The target is the PH domain of rat active breakpoint cluster region-related protein.

Target sequence: QLVKDGFLVEMSESSRKLRHVFLFTDVLLCAKLKKTSAGKHQQYDCKWYIPLADLVFPSPEESEASPQVHPFPDHELEDMKVKISALKSEIQKEKANKGQSRAIERLKKKMFENEFLLLLNSPTIPFRIHNRNGKSYLFLLSSDYERSEWREAIQKLQK

Starting minibinder sequence: MKDYVEFKSPDGSITVRIQRSPDRKKLIVVIFRMDFEYGDFEAKYFLLNYKDNEEFKRKLEEVREYLKKNAPGLDVEEIMAAIRKKRKELLEEN

Structure prediction before any mutation:
Amino acid sequence: QLVKDGFLVEMSESSRKLRHVFLFTDVLLCAKLKKTSAGKHQQYDCKWYIPLADLVFPSPEESEASPQVHPFPDHELEDMKVKISALKSEIQKEKANKGQSRAIERLKKKMFENEFLLLLNSPTIPFRIHNRNGKSYLFLLSSDYERSEWREAIQKLQK
Amino acid sequence: MKDYVEFKSPDGSITVRIQRSPDRKKLIVVIFRMDFEYGDFEAKYFLLNYKDNEEFKRKLEEVREYLKKNAPGLDVEEIMAAIRKKRKELLEEN
């Protein structure tokens, strides 16, 4: 049974990758969305999973590897937020004026690009988990609150 | 006060950005992929120490090989030339 899901940034080998993470009652599953060869249905490509019985949180000592450098200065991240807001407003104006579908889709694509750049580059809060029978994984989250929510949700299911 | 150079693939799914790190100590090459068809939503970072010739050359070849494999539709040698130009600019500032 699905308990919680969300998009998280996974950090691996100097890459930041957008993942869709699913917490089920017995497993944590990390996936990416892909288009099927049939072209109509969205499906997920499972990248890894951890049975909750095997999921271990690291010691405080192991949790410290912060990203070395943010590639985007704070003002560029703020500019992305401003662009997103402006694009949302422009899309609403185009819809209200029954603008061309092609123009609306172009604006949505541009907004989408800025949202993904922001999503990939803003999170800095490390959330590290370990599979007792396998690898460790690192997520970057946007806040201590978000990290606590994920940790507590997992721990509740492990009890 | 943007301090970066950017290249985009024709379909817009791949962007390469070349800039100085925010702490001004390294050159960063970021390859950003947004490809719904293959489910690739990622940013790959290369951090290059532009003051160390041998490390820079080695890392630069890693960038070349990554771009050849992962950035179809981009002119890899044009990007490599831009990285070297940015390095020269950064060395002249310091």

Every structure and outcome described here comes from computer prediction rather than measurement.

Quick question: does swapping the binder's Phe41 to Val and Glu42 to Trp make it bind the target better?

Result: No, it is predicted to bind worse. Binder Phe41 pairs its backbone with target Leu18 and rests against Leu18 and Phe116, while Glu42 lies against target Lys17. The variant cannot be placed reliably on the target, so the lost aromatic ring is only a possible cause. The parent sequence, meaning the best design so far and the basis of the next round, stays unchanged.

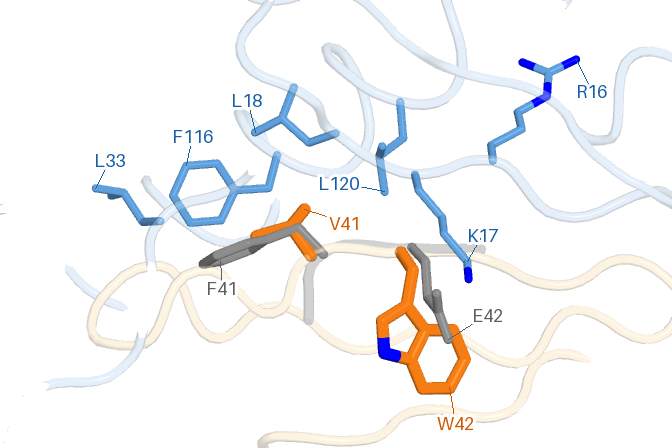
Phe41 to Val and Glu42 to Trp, with old side chains gray, new ones orange, and target residues including Lys17, Leu18 and Phe116 blue. These views use one predicted model apiece and draw its polar contacts as dashes; only those that persist from model to model count as bonds in the text.

Could swapping binder Phe36 to His and Phe41 to Gly weaken the interaction?

Result: Yes, it is expected to weaken. In the parent sequence, Phe36 reaches from a loop to target Phe112. Histidine is more polar, and glycine removes the side chain that meets target Leu18 and Phe116. Less hydrophobic contact is a plausible cause, though there is no dependable model of this complex.

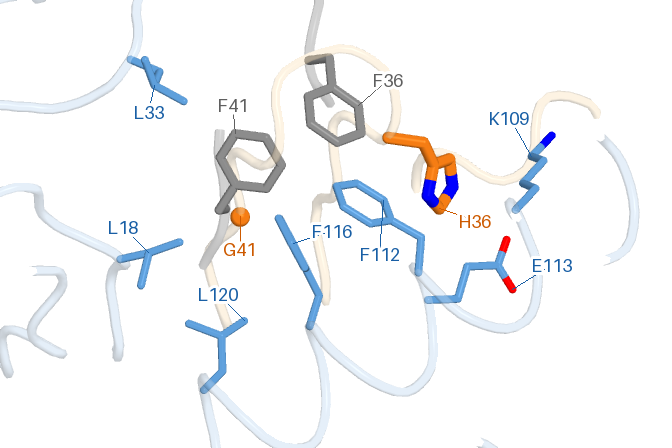
Phe36 to His and Phe41 to Gly near target Leu18, Phe112 and Phe116.

True or false: with Phe32 to Trp and Gly39 to Tyr, the binder no longer binds as well as the parent sequence.

Result: False; predicted binding is about the same. Binder Trp32 keeps the contact with target Leu117, adds Phe116 and hydrogen-bonds to Glu113. Tyr39 leans on target Leu33, which glycine only grazed, while binder Arg17 loses target Phe72. The added contacts bring no net benefit, and neither swap is kept.

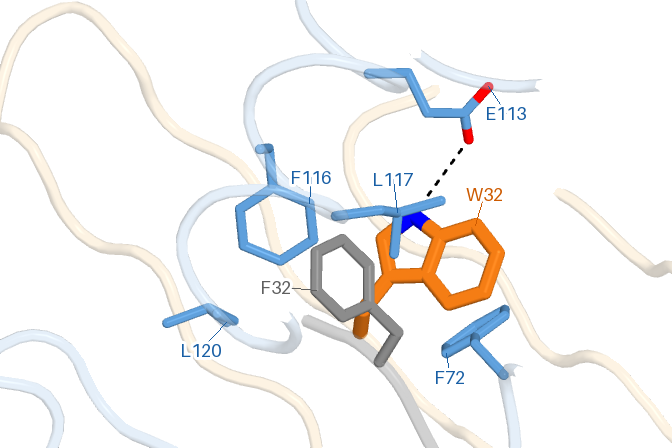
Phe32 to Trp near target Glu113, Phe116 and Leu117.

Is this binder improved by Met34 to Lys and Phe41 to Tyr?

Result: It appears not; predicted binding worsens sharply. Binder Met34 lies against target Glu113 and Phe116, and Phe41 shares that Phe116. A charge and a hydroxyl may be costly to bury around this ring, but the variant has no trustworthy placement against which to check that idea.

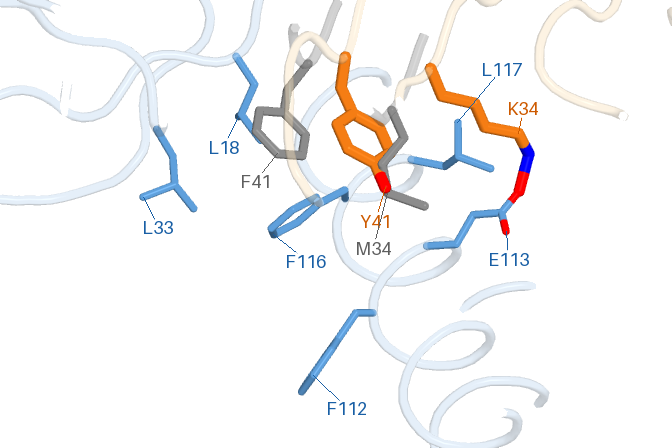
Met34 to Lys and Phe41 to Tyr near target Leu18, Glu113 and Phe116.

Does swapping Ile28 to Trp and Met34 to Tyr help the binder hold the target?

Result: No, it is predicted to bind far worse. Binder Ile28 sits against target Pro71, and Met34, on the same strand, meets the target helix carrying Glu113 and Phe116. Two bulky rings may crowd these sites, although no clear bound arrangement emerges to show it.

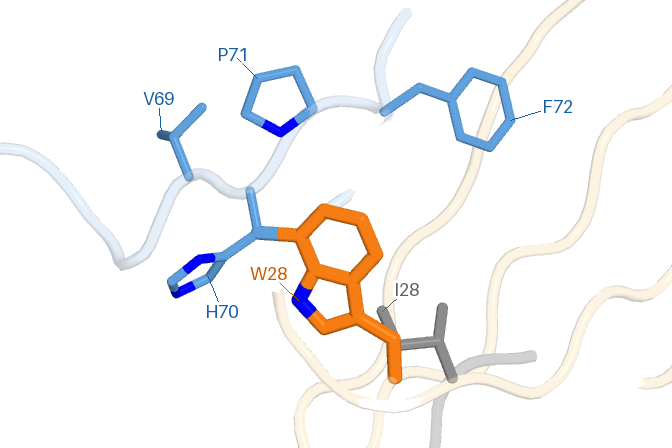
Ile28 to Trp near target His70, Pro71 and Phe72.

Could swapping binder Met34 to Leu and Tyr38 to Glu weaken the interaction?

Result: Unlikely; it is predicted to strengthen. Binder Leu34 stays against target Glu113 and trades Phe116 for Leu117. In the nearby loop, Glu38 preserves the backbone hydrogen bond to target Lys32 and adds a salt bridge to target Lys34. An acid plausibly suits this lysine-rich stretch, and leucine the hydrophobic helix face, but their effects cannot be separated. Both swaps enter the parent sequence.

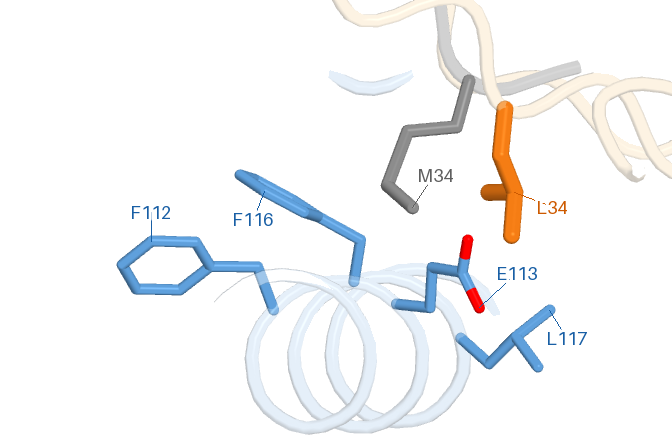
Met34 to Leu near target Glu113, Phe116 and Leu117.

True or false: with Lys26 to Glu and Val30 to Asn, the binder falls behind the parent sequence.

Result: False; it is now predicted to bind better. Binder loop position 26 has no lasting target contact before or after, and strand residue Asn30 only brushes target Pro71, where valine had no regular partner. Binder Tyr45 settles against target Ser14, giving up its packing with Arg16 and its hydrogen bond to Asn121. These contacts do not explain the gain. Both swaps are carried forward.

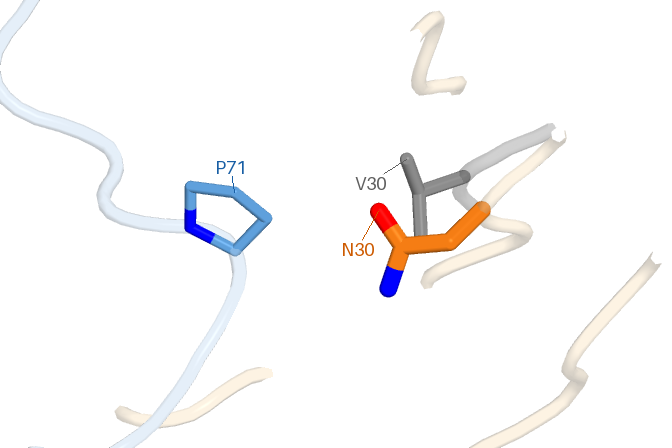
Val30 to Asn beside target Pro71.

Is this binder improved by Phe32 to Ile and Glu37 to Pro?

Result: It appears not; computed binding drops steeply. Binder Ile32 touches target Phe72 and Leu117, as phenylalanine did. Pro37, however, loses the loop's backbone hydrogen bond to target Lys35. The salt bridge from binder Glu38 also goes, as do hydrogen bonds to target Ser14. Proline has no backbone NH and restricts loop shape, so it may be responsible, though it is not tested alone.

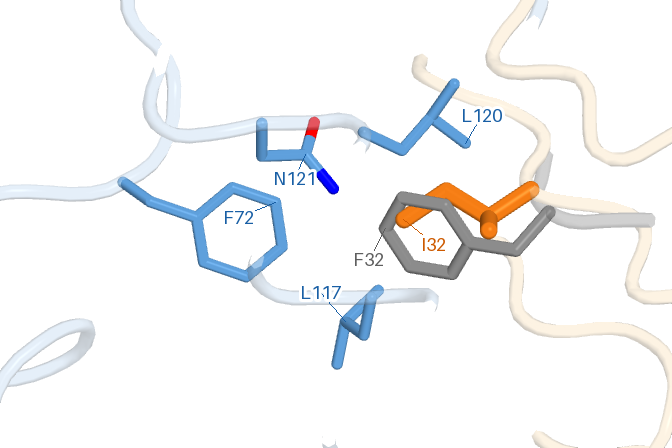
Phe32 to Ile near target Phe72, Leu117 and Asn121.

Does swapping Arg17 to Val and Asn30 to Glu make the binder bind better?

Result: No, predicted binding goes down. Binder Val17 rests on target Phe72, which arginine only skimmed, and Glu30 forms a salt bridge with target Arg16. Meanwhile, binder Ala43, Lys44 and Tyr45 lose contacts with target Leu120, Ser15 and Ser14, respectively. Those losses along the binder's pairing strand may outweigh the gains.

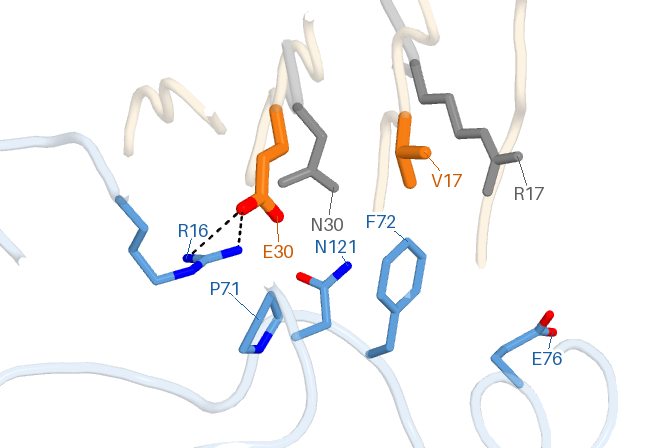
Arg17 to Val and Asn30 to Glu near target Arg16, Phe72 and Glu76.

Could swapping binder Arg17 to Val and Glu38 to Trp weaken the interaction?

Result: Yes, the predicted weakening is large. This time binder Val17 finds no steady partner. Trp38 gives up both the backbone hydrogen bond to target Lys32 and the salt bridge to target Lys34, and merely grazes that strand. The loop may have lost its anchor, although either swap could contribute.

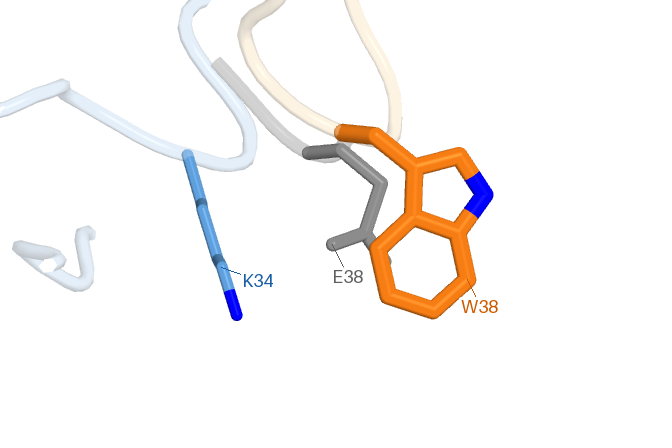
Glu38 to Trp beside target Lys34.

True or false: with Gly39 to Gln and Tyr45 to Leu, the binder no longer matches the parent sequence in binding.

Result: True, it is expected to bind less well. Binder Gln39 gains contact with target Leu33. Leu45 keeps the backbone pairing with target Ser14 but loses tyrosine's packing against Met11 and Ser14, and the salt bridge from binder Glu38 disappears. A broad ring may cover this end of the interface better than leucine can.

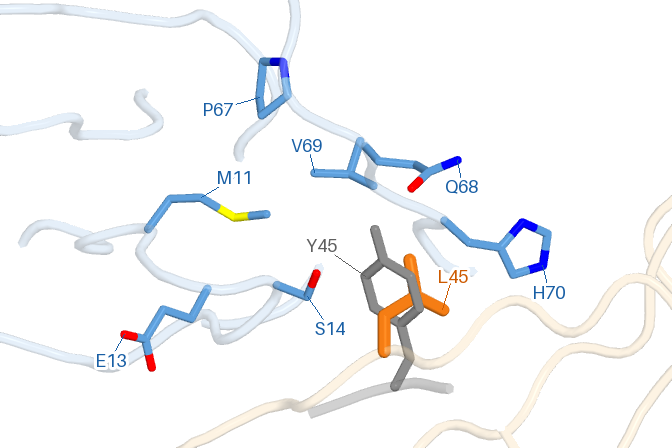
Tyr45 to Leu near target Met11, Ser14 and Val69.

Is this binder improved by Phe36 to Tyr and Glu38 to Leu?

Result: It appears not; predicted binding hardly changes. Binder Phe36 contacts target Lys35, Phe112, Glu113 and Phe116, of which Tyr36 retains only Phe116. Leu38 loses the salt bridge but keeps the backbone hydrogen bond to target Lys32. The bridge may therefore be dispensable, unless tyrosine offsets its loss. The parent sequence stays as it is.

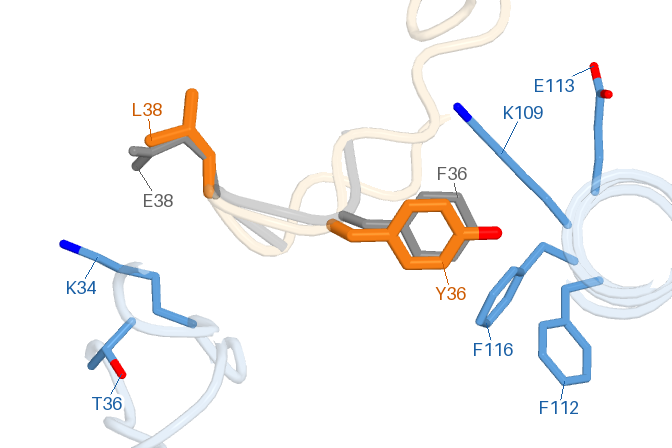
Phe36 to Tyr and Glu38 to Leu near target Lys34, Phe112 and Phe116.

Quick question: does swapping Phe32 to Val and Gly39 to Ala tighten the binder's hold?

Result: No, predicted binding is much weaker. Binder Phe32 spans target Phe72 and Leu117, while Gly39 lies lightly along the target strand around Leu33. With no reliable bound structure, the cause is uncertain. Position 39 accepted tyrosine in an earlier round, which hints that the short, branched valine is the greater problem.

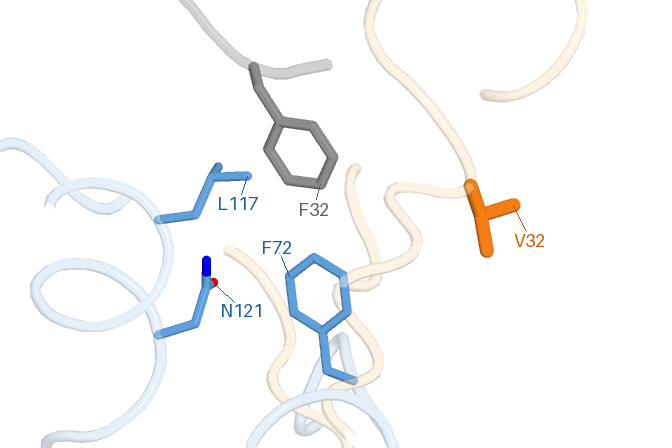
Phe32 to Val, overlaid on the parent sequence's bound position, near target Phe72, Leu117 and Asn121.

Could swapping binder Asp40 to Tyr and Phe41 to Val weaken the interaction?

Result: Yes, it is predicted to weaken greatly. Binder Tyr40 lies against target Lys32 but cannot replace aspartate's salt bridge, and the bridge from Glu38 to target Lys34 also goes. Val41 keeps the backbone pairing with target Leu18 and touches Leu18, Phe116 and Leu120. Lost charge pairing and a smaller hydrophobic side chain could both matter.

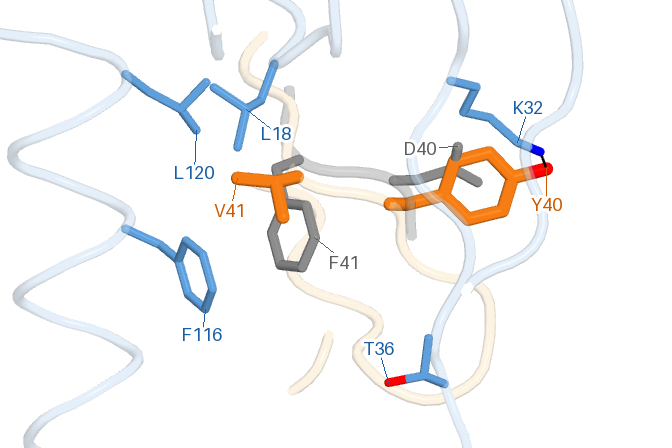
Asp40 to Tyr and Phe41 to Val near target Leu18, Lys32 and Phe116.

True or false: with Phe32 to Asn and Phe36 to Tyr, the binder no longer binds as well as the parent sequence.

Result: False; modelled binding improves. Binder Asn32 leaves target Phe72, stays against Leu117 and hydrogen-bonds to Asn121, as binder Asn30 now does too. Tyr36 narrows its contacts to target Phe116, which binder Leu34 also picks up, and binder Lys8 gains a salt bridge to target Glu113. Amides can both donate and accept hydrogen bonds, which may suit target Asn121, but the gain belongs to the pair of swaps. Both join the parent sequence.

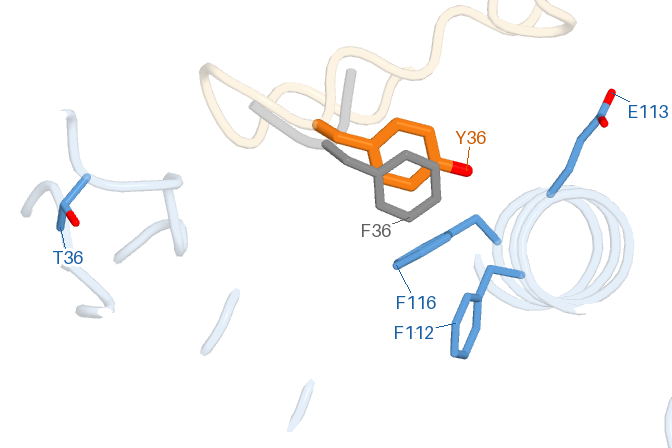
Phe36 to Tyr near target Phe112, Glu113 and Phe116.

Is this binder improved by Gly12 to Ser and Glu42 to Lys?

Result: It appears not; predicted binding worsens. Binder loop position 12 scarcely reaches target Glu113 either way. Lys42 loses glutamate's hydrogen bond and packing with target Ser15 and remains beside target Lys17, where like charges may repel. Binder Phe41 and Ala43 also lose touch with target Leu120.

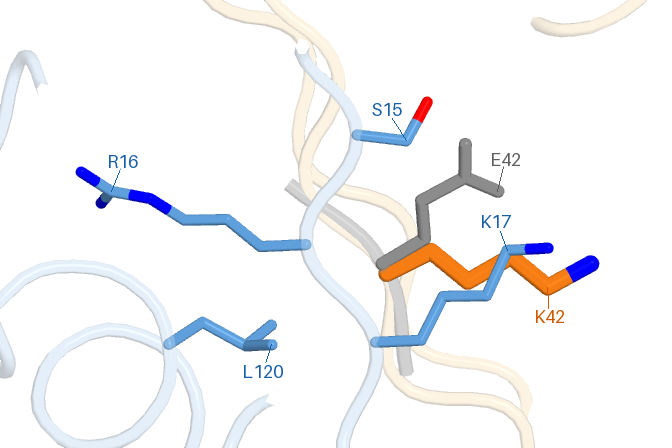
Glu42 to Lys near target Ser15, Arg16 and Lys17.

Does swapping Leu34 to Trp and Ala43 to Ser make the binder bind better?

Result: No, it is computed to bind worse. Binder Trp34 adds target Leu117 to leucine's contacts, and Ser43 keeps alanine's contacts while adding a hydrogen bond to target Asn121. However, binder Asn30 loses its own bond to Asn121, and Phe41 parts from target Leu120. The larger side chains may gain their contacts at their neighbours' expense.

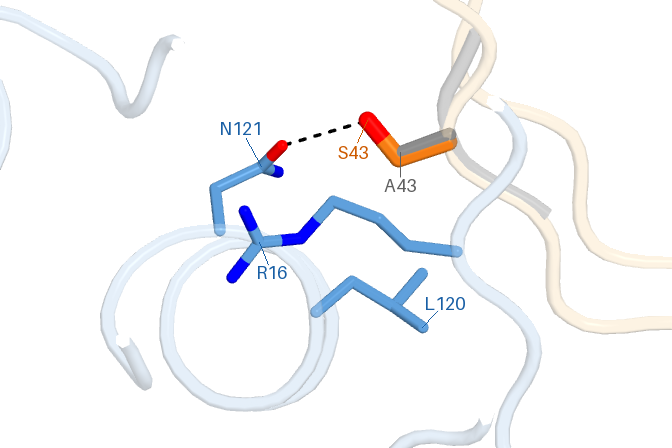
Ala43 to Ser near target Arg16, Leu120 and Asn121.

Could swapping binder Asn32 to Tyr and Glu37 to Ile weaken the interaction?

Result: Yes, and by a wide margin in the prediction. Binder Tyr32 touches target Phe72 and Leu117 but forfeits the hydrogen bond to Asn121. Ile37 preserves the backbone bond to target Lys35. Elsewhere, binder Tyr4, Arg17 and Pro22 lose target Glu76, Phe72 and His70, respectively. The missing amide may matter, as may removing an acid near the target's lysines. Neither swap is kept.

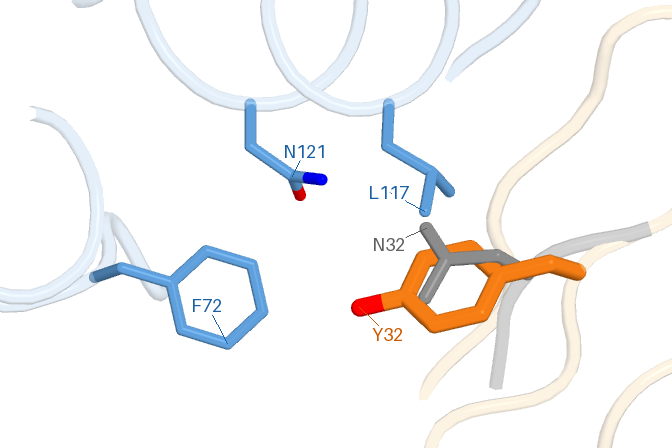
Asn32 to Tyr near target Phe72, Leu117 and Asn121.

Which design comes out best overall?

It carries Lys26 to Glu, Val30 to Asn, Phe32 to Asn, Met34 to Leu, Phe36 to Tyr and Tyr38 to Glu, and is predicted to bind far better than the starting design.

Final sequence: MKDYVEFKSPDGSITVRIQRSPDRKELIVNINRLDYEEGDFEAKYFLLNYKDNEEFKRKLEEVREYLKKNAPGLDVEEIMAAIRKKRKELLEEN

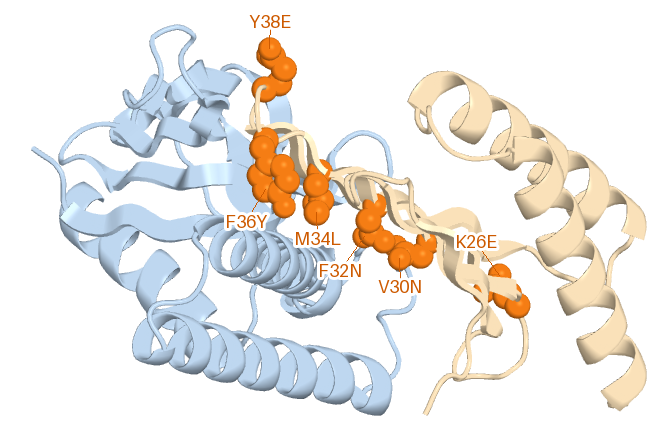
The whole final complex, with the target pale blue, the binder pale orange and side chains that differ from the start as orange spheres.

What does this target want from a binder?

The predictions favor a binder strand that pairs with the target's backbone, joining position 41 to target Leu18 and position 43 to target Arg16. Along it, they favor Phe41 against target Leu18, Phe116 and Leu120, a small Ala43 and an aromatic Tyr45. Acids at binder positions 38, 40 and 42 suit target Lys34, Lys32 and Lys17, although Leu38 is tolerated alongside Tyr36. Facing the target helix, the preferred combination is Leu34 and an aromatic residue at 36 against target Phe116, with Asn30 and Asn32 hydrogen-bonding to target Asn121.

Because the swaps come in pairs, each warning is an inference. The predictions disfavor replacing binder Phe41 or Asp40, and placing lysine or a bulky ring at 34, proline at 37, tryptophan at 38 or lysine at 42. At binder position 32, designs with Val, Ile or Tyr fare badly while one with Trp holds level, so size alone is a poor guide. New contacts seem to help little when they displace existing ones along the paired strand.